Exploring a minibinder for a winged helix-turn-helix regulator

The target is a winged helix-turn-helix transcriptional regulator from Spirochaetota, or possibly one domain of it: MSDASYLLKELISKFKLFSDETRLKIYSLLLIHPDGLFVCEISSLLAVPFYNVSKHLKELRKERLIEERRVGKYTLYFPIYENNKSDFNLLLKLIENLKDKIIDIPIYQIERIVENRSLSLNSLCKNVKDK

The starting binder has 90 residues: MSVFEDMREAVRRDRDPENRRRARAFAREALESGDARRILREFREVARRRGGLRGLMHALNWLIAEARVEGRDVDEAIREFARELLRELR

The two are predicted to dock like this:
């Protein structure tokens, strides 16, 4: 493998991934609730437009930090547990340790939105598609 | 593909006997408990430390999300998963 040039590009890419405040918040929120959240739930909890959340989730998935599963017409996103041997390892540990300071949302708010999915998810996702 | 196909694939891929023991213990406790969500929460902590359990956790997360979207009883969904998991671990 080509050495210094390739490593430098990878390092820059990894720091750029988390240099965006919104993307860092999205990842941190998924670490707080690792059994998964839909795009509209993330959008509602962070007060960030659906399109922006979806774009950041695509970037996180491309870097293999999150996975997705289809649930009806919605897509569930959750963090990958096994990614502790990457070059990201120390950075990911830092974010994990700081997630509750990065996200200032009480746990009961997250749990309430999740528990009420059968009643609220369609309303929450009105006029947008949750892929 | 279904949650249970995901679960069966995860069990087939993981050859670590300790992971199988922990998965079996989870399933038995979930079936005994009146609070299957607590048992799942404890199992998640184990799975964080054991990467081979990732596939099972993803299947469980998927199942719970389906149950919540459909308004089904989450504890019963976890117990259904637990019954199928014990069959697969036989």
């Amino acid at each position: 493998m080509s050495d210094a040039s390739y490593l430098l590009k990878e390092l820059i890419s990894k720091f750029k991934l988390f240099s965006d405040e919104t993307r860092l918040k999205i990842y941190s929120l998924l670490l707080i609730h690792p059994d998964g959240l839909f795009v509209c739930e993330i959008s509602s909890l962070l007060a960030v437009p659906f399109y922006n959340v979806s774009k950041h989730l695509k970037e996180l998935r491309k870097e293999r930090l999150i996975e997705e599963r289809r649930v009806g017409k919605y897509t569930l996103y959750f963090p990958i547990y096994e990614n502790n041997k990457s070059d990201f390892n120390l950075l990911l540990k830092l974010i994990e340790n700081l997630k509750d300071k990065i996200i200032d949302i009480p746990i009961y708010q997250i749990e309430r939105i999740v528990e009420n999915r059968s009643l609220s998810l369609n309303s929450l996702c009105k006029n947008v598609k949750d892929k | 593909m279904s949650v249970f196909e995901d679960m069966r694939e995860a069990v087939r891929r993981d050859r670590d006997p300790e992971n199988r023991r922990r998965a079996r213990a989870f399933a038995r406790e979930a079936l005994e408990s009146g609070d299957a969500r607590r048992i799942l929460r404890e199992f998640r902590e184990v799975a964080r430390r054991r990467g081979g359990l990732r596939g099972l956790m993803h299947a469980l997360n998927w199942l719970i999300a389906e149950a919540r979207v459909e308004g089904r009883d989450v504890d019963e969904a976890i117990r259904e998963f637990a019954r199928e998991l014990l069959r697969e671990l036989r």

The site spans the target's strands from Glu67 to Phe78, loop residues including Asp35, Phe38 and Tyr81, and a helix bearing Val114 and Arg117. The binder lays its fourth helix across this surface, with further contacts from its first and third. Every structure and binding effect described here is a prediction from computation, not a measurement.

1. What happens with E66K, which reverses a charge in the binder's fourth helix where Glu66 rests against the target's Val71? Computed binding is about the same, so the starting design remains the running best. Lysine also rests on Val71, suggesting that this contact uses the side chain's carbon stem and cares little about charge.

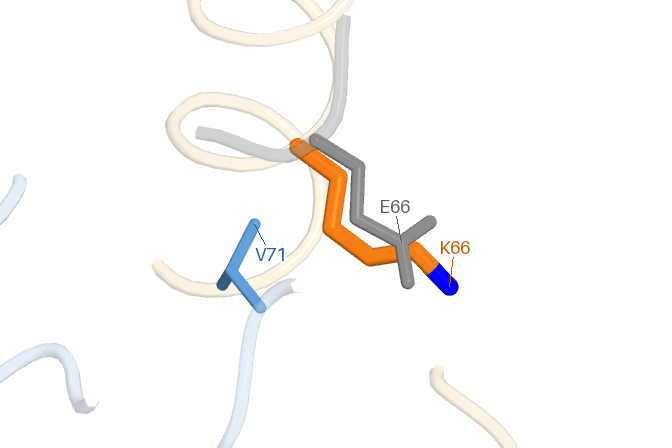
E66K beside the target's Val71, with the old side chain gray, the new one orange and target residues blue. Each close-up shows one of several predicted models, with close polar atoms joined by dashes; only those that persist from model to model count as bonds in the text.

2. Does S2T matter, given that the binder's Ser2, in a loop, has no lasting contact with the target? The design is predicted to bind more tightly and becomes the running best. Threonine makes no lasting contact either. The binder's Asn61 now meets the target's Phe78, but the contacts do not explain how the swap helps.

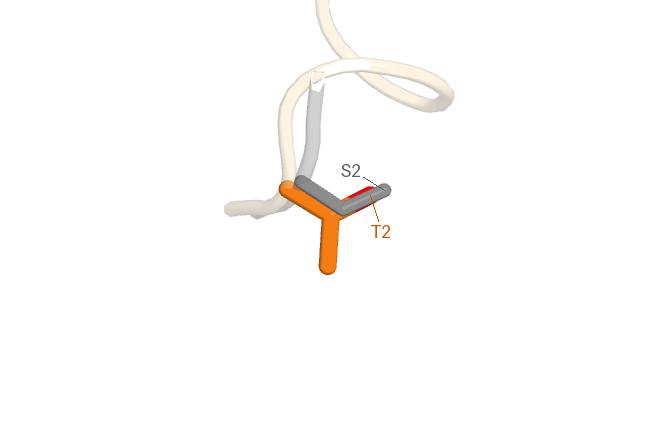
S2T, with no target residue near enough to draw.

3. What does R68S do at the fourth helix, where the binder's Arg68 leans on the target's Val114 and shares a backbone hydrogen bond with Ser118? The modelled interaction gets much weaker. Serine keeps the backbone bond and touches the target's Arg117, but leaves Val114. It is probably too short to engage this target helix fully.

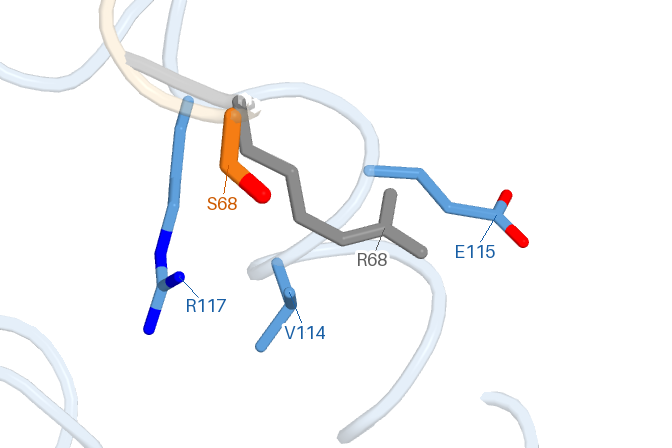
R68S with the target's Val114, Glu115 and Arg117.

4. How does L40Y fare in the binder's third helix, where Leu40 has no regular partner on the target? The calculation shows no clear preference, and leucine stays. Tyrosine just grazes the target's Asp35. The binder's Arg48 gains a salt bridge to that aspartate while contacts with the target's Glu82 disappear, so gains and losses may cancel.

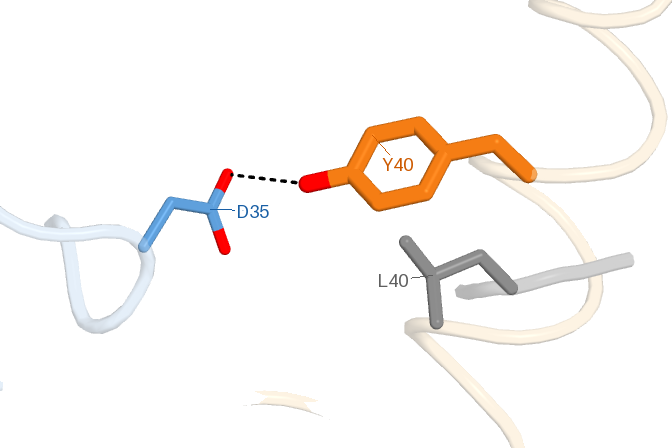
L40Y near the target's Asp35.

5. What follows from R54H, when the binder's Arg54 lies against the target's Ile80 and Glu82, with a backbone hydrogen bond to the latter? Predicted binding hardly moves, and the swap is set aside. Histidine touches the target's Tyr81 and Glu82 and hydrogen-bonds to the Tyr81 backbone. This edge of the site seems to accept more than one polar arrangement.

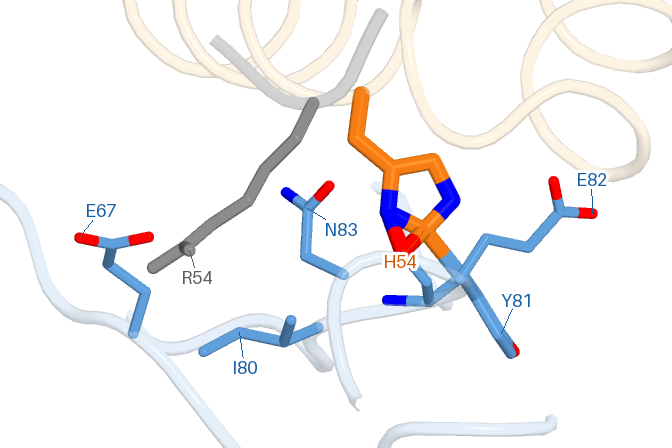
R54H with the target's Glu67, Ile80, Tyr81 and Glu82.

6. What is the effect of A65G, which removes the methyl group that the binder's Ala65 sets against the target's Leu76? It is strongly disfavored by the calculation. No reliable bound arrangement emerges, so there are no new contacts to read. Glycine plausibly costs both a snug hydrophobic contact and some stability in the fourth helix.

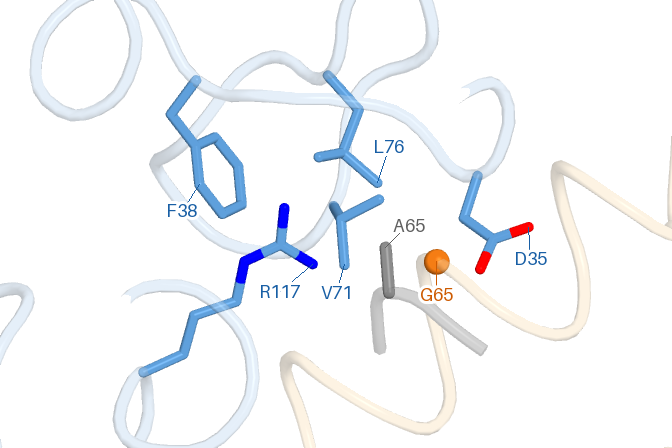
A65G with the target's Phe38, Val71 and Leu76.

7. And A65E, which puts a longer, charged side chain in place of that same alanine against the target's Leu76? Computed binding goes down sharply. Glutamate reaches the target's Phe38 and Val71 and forms a salt bridge with Arg117, but it leaves Leu76 and the binder shifts. The new ion pair apparently cannot make up for the disturbed fit.

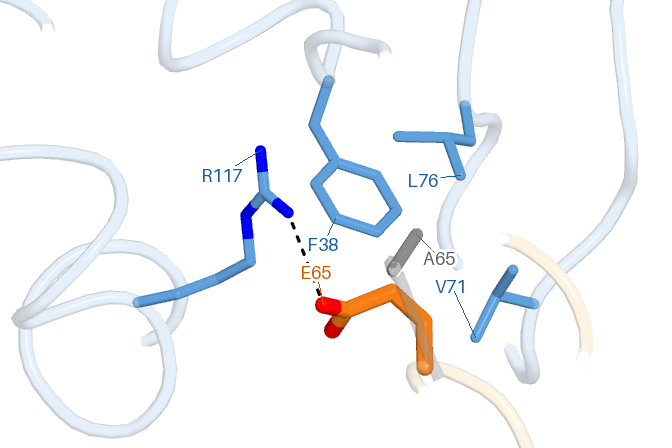
A65E with the target's Phe38, Val71, Leu76 and Arg117.

8. How does R68Q compare, with a neutral amide replacing the arginine that contacts the target's Val114 and Ser118? The modelled interaction gets stronger, making S2T/R68Q the running best. Glutamine hydrogen-bonds to the target's Val114 backbone and to Arg117, against which it also lies. It likely offers enough reach without bringing a positive charge near Arg117. Elsewhere, the binder's Arg48 pairs with the target's Asp35, and its His58 bonds to the target's Glu67.

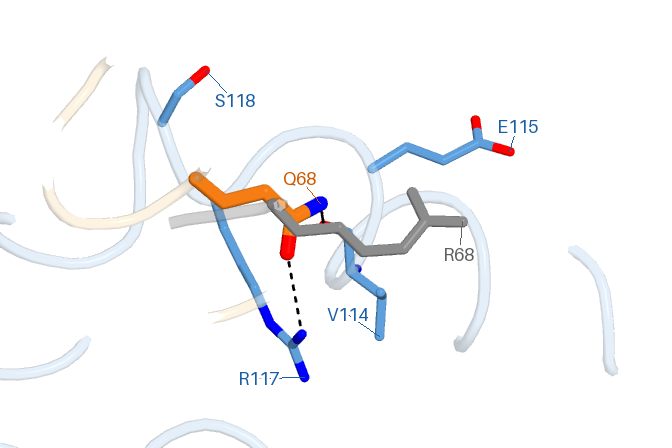
R68Q with the target's Val114, Glu115, Arg117 and Ser118.

9. The binder's Asn61, in the fourth helix, touches and hydrogen-bonds to the target's Asp35, so what does N61K bring? The design is predicted to bind far more weakly. Lysine still touches Asp35, but bonds to the target's Pro34 backbone instead, and the binder's Arg48 loses its salt bridge. A compact amide seems to suit this spot better than a long cation, despite the nearby acid.

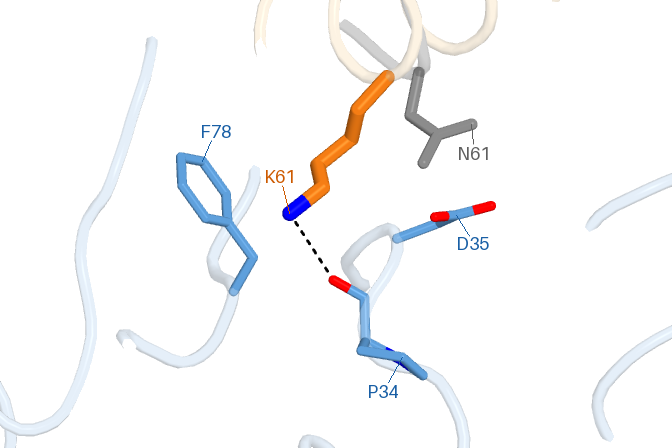
N61K with the target's Pro34, Asp35 and Phe78.

10. What about D6P in the first helix, where the binder's Asp6 forms a salt bridge with the target's Arg69? Computed binding falls steeply. Proline holds no contact with the target, and the binder's His58 loses its bond to the target's Glu67. The missing charge and proline's tendency to distort helices could both contribute.

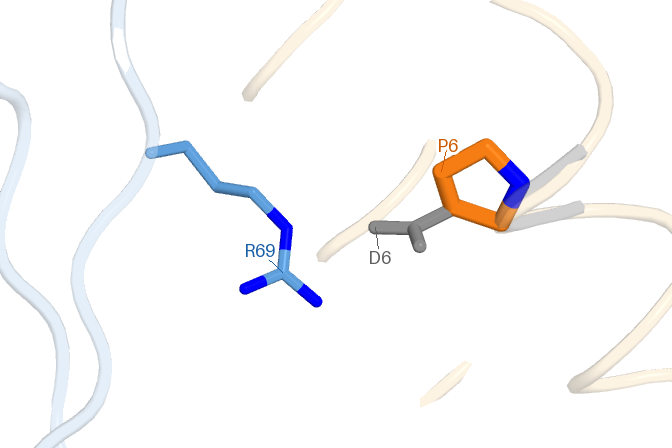
D6P beside the target's Arg69.

11. Does R48K make a difference, exchanging one cation for another where the binder's Arg48, in the third helix, pairs with the target's Asp35? The calculation disfavors it. Lysine finds no lasting partner, and the binder's Asn61 also loses its bond to Asp35. Arginine's longer reach and broad charged tip probably matter beyond charge alone.

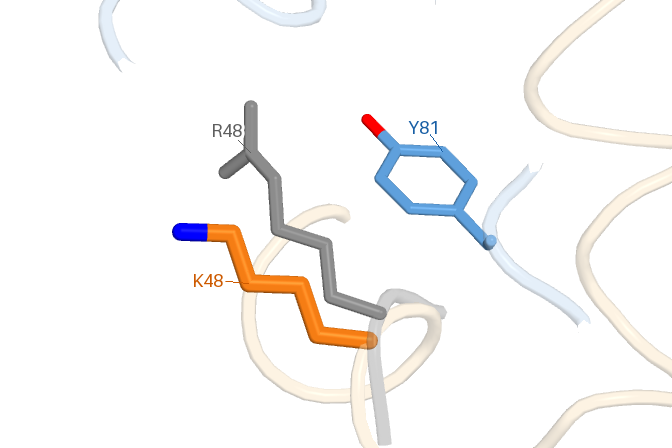
R48K near the target's Tyr81, with the old binder laid onto the new pose.

12. What comes of Q68N, which shortens the binder's amide that bonds to the target's Val114 backbone and Arg117? Much weaker binding is predicted. Asparagine touches Arg117 and makes a backbone bond with the target's Ser118, but loses both of glutamine's hydrogen bonds. The pattern resembles serine's, again pointing to insufficient reach.

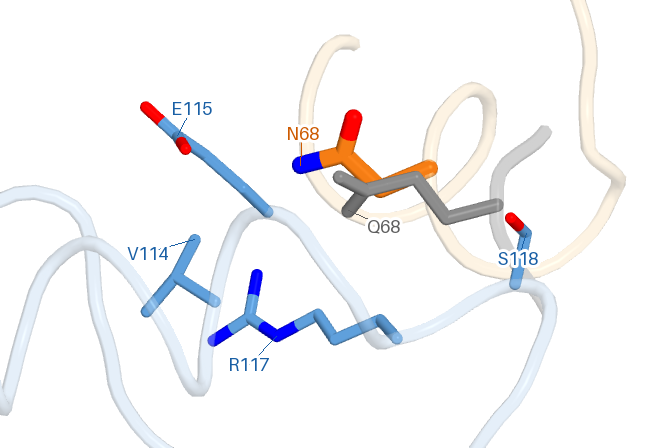
Q68N with the target's Val114, Glu115, Arg117 and Ser118.

13. How does the site respond to A65I, a bulkier hydrophobe where the binder's Ala65 now touches the target's Phe38 and Leu76? The modelled interaction weakens greatly. Isoleucine meets the target's Val71 instead, the binder moves, and its Asp6 and Arg44 lose their salt bridges. Taken with glycine and glutamate, this suggests a space sized for a methyl group.

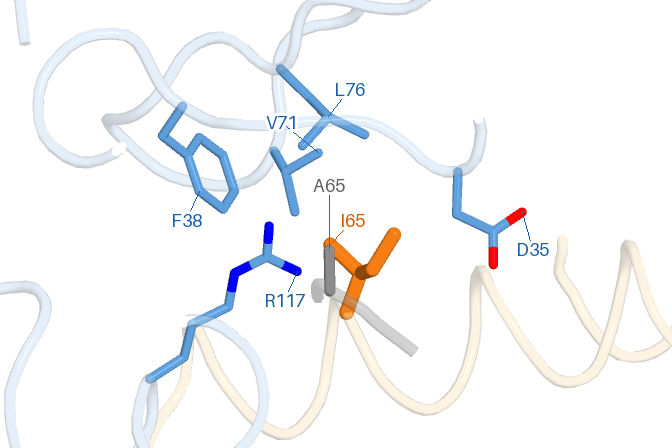
A65I with the target's Phe38, Val71 and Leu76.

14. What does N61R do in place of the asparagine that hydrogen-bonds to the target's Asp35? Computed binding goes down, so asparagine stays. Arginine touches the target's Asp35 and Phe78 but, like lysine, bonds to the Pro34 backbone while the binder's Arg48 loses its salt bridge. Both long cations appear to upset the arrangement around Asp35.

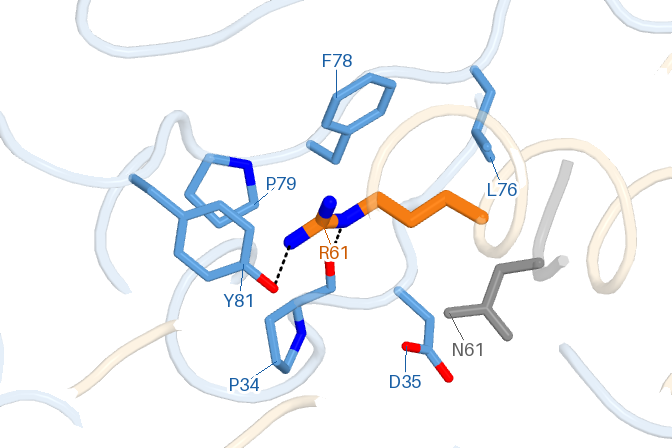
N61R with the target's Pro34, Asp35 and Phe78.

15. What does L40Y do on the S2T/R68Q binder, whose Leu40 still has no regular target contact? Here it is favored by the calculation and joins the running best. Tyrosine again only brushes the target's Asp35, and nothing else changes in the contacts, leaving the gain unexplained. The contrast with trial 4 suggests that a swap's effect can depend on the rest of the binder.

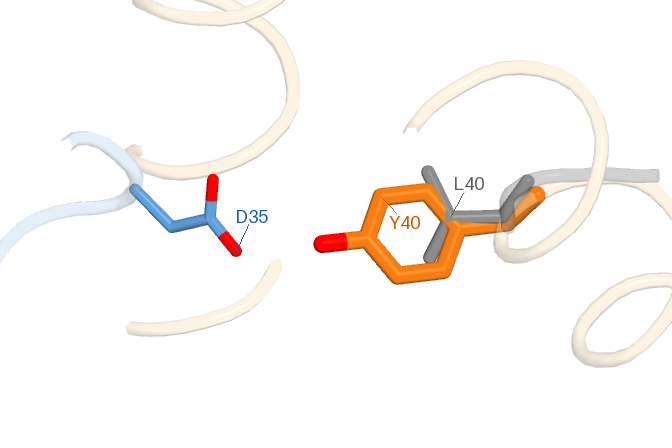
L40Y in the S2T/R68Q binder, near the target's Asp35.

16. The binder's Trp62, in the fourth helix, lies against the target's Arg69 and hydrogen-bonds to the Arg70 backbone, so how does W62Q fare? The design is predicted to bind much more weakly. Glutamine keeps touching Arg69, but the hydrogen bond goes and the binder shifts. Tryptophan's broad ring and its NH group likely help seat the helix on this strand.

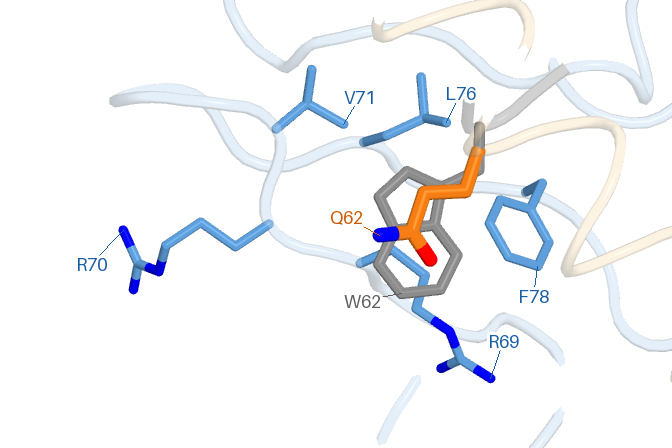
W62Q with the target's Arg69, Arg70 and Val71.

17. What changes with Y40H, a smaller ring where the binder's Tyr40 skims the target's Asp35? The modelled interaction gets weaker, and tyrosine is kept. Histidine skims Asp35 too, while the binder's Arg48, His58 and Gln68 each lose a polar link to the target. The effect looks indirect, and its cause is unclear.

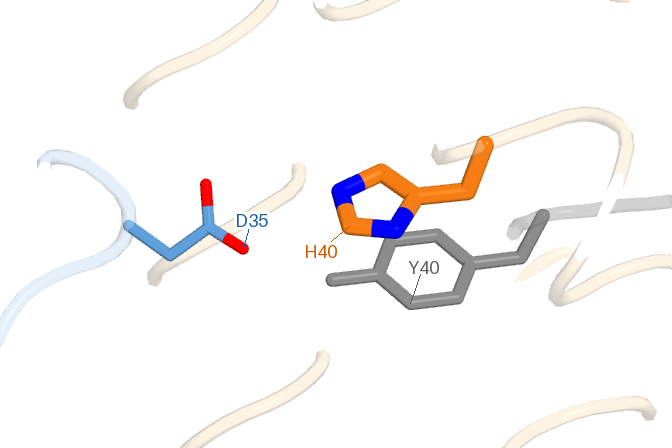
Y40H near the target's Asp35.

18. How does W62R behave in place of the tryptophan that contacts the target's Arg69 and the Arg70 backbone? Computed binding drops a long way. Arginine touches Arg69, putting like charges together, and the backbone bond is lost. Repulsion may contribute, but since neutral glutamine also fares poorly, losing the ring and its hydrogen bond is the likelier shared cause.

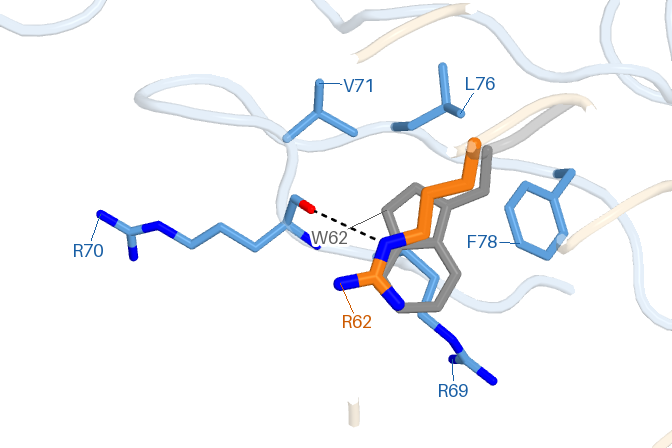
W62R with the target's Arg69, Arg70 and Val71.

The best design overall carries S2T/L40Y/R68Q and is predicted to bind far more tightly than the start, with a confidently modelled interface: MTVFEDMREAVRRDRDPENRRRARAFAREALESGDARRIYREFREVARRRGGLRGLMHALNWLIAEAQVEGRDVDEAIREFARELLRELR

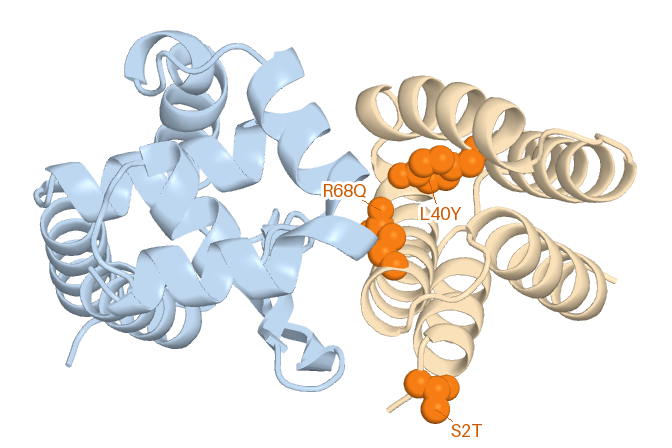
The final complex, with the target pale blue, the binder pale orange and side chains that differ from the start as orange spheres.

The predictions favor a binder whose fourth helix fits closely against the target's strands, with tryptophan at position 62 for the target's Arg69 and Arg70 backbone, and alanine at 65 near the target's Leu76. At 68 they favor glutamine, neutral and long enough to bond to the target's Val114 backbone and Arg117. The target's Asp35 is best served by the binder's Asn61 and Arg48, and its Arg69 by the binder's Asp6. The binder's Arg44, His58 and Val69 also make contacts but go untested. Its Thr2 and Tyr40 are favored for unclear reasons, while positions 54 and 66 tolerate the swaps tried.

The calculations argue against glycine or larger side chains at binder position 65, short ones at 68 and long cations at 61. They also disfavor lysine at 48, proline at 6, histidine in place of Tyr40, and giving up the tryptophan at 62.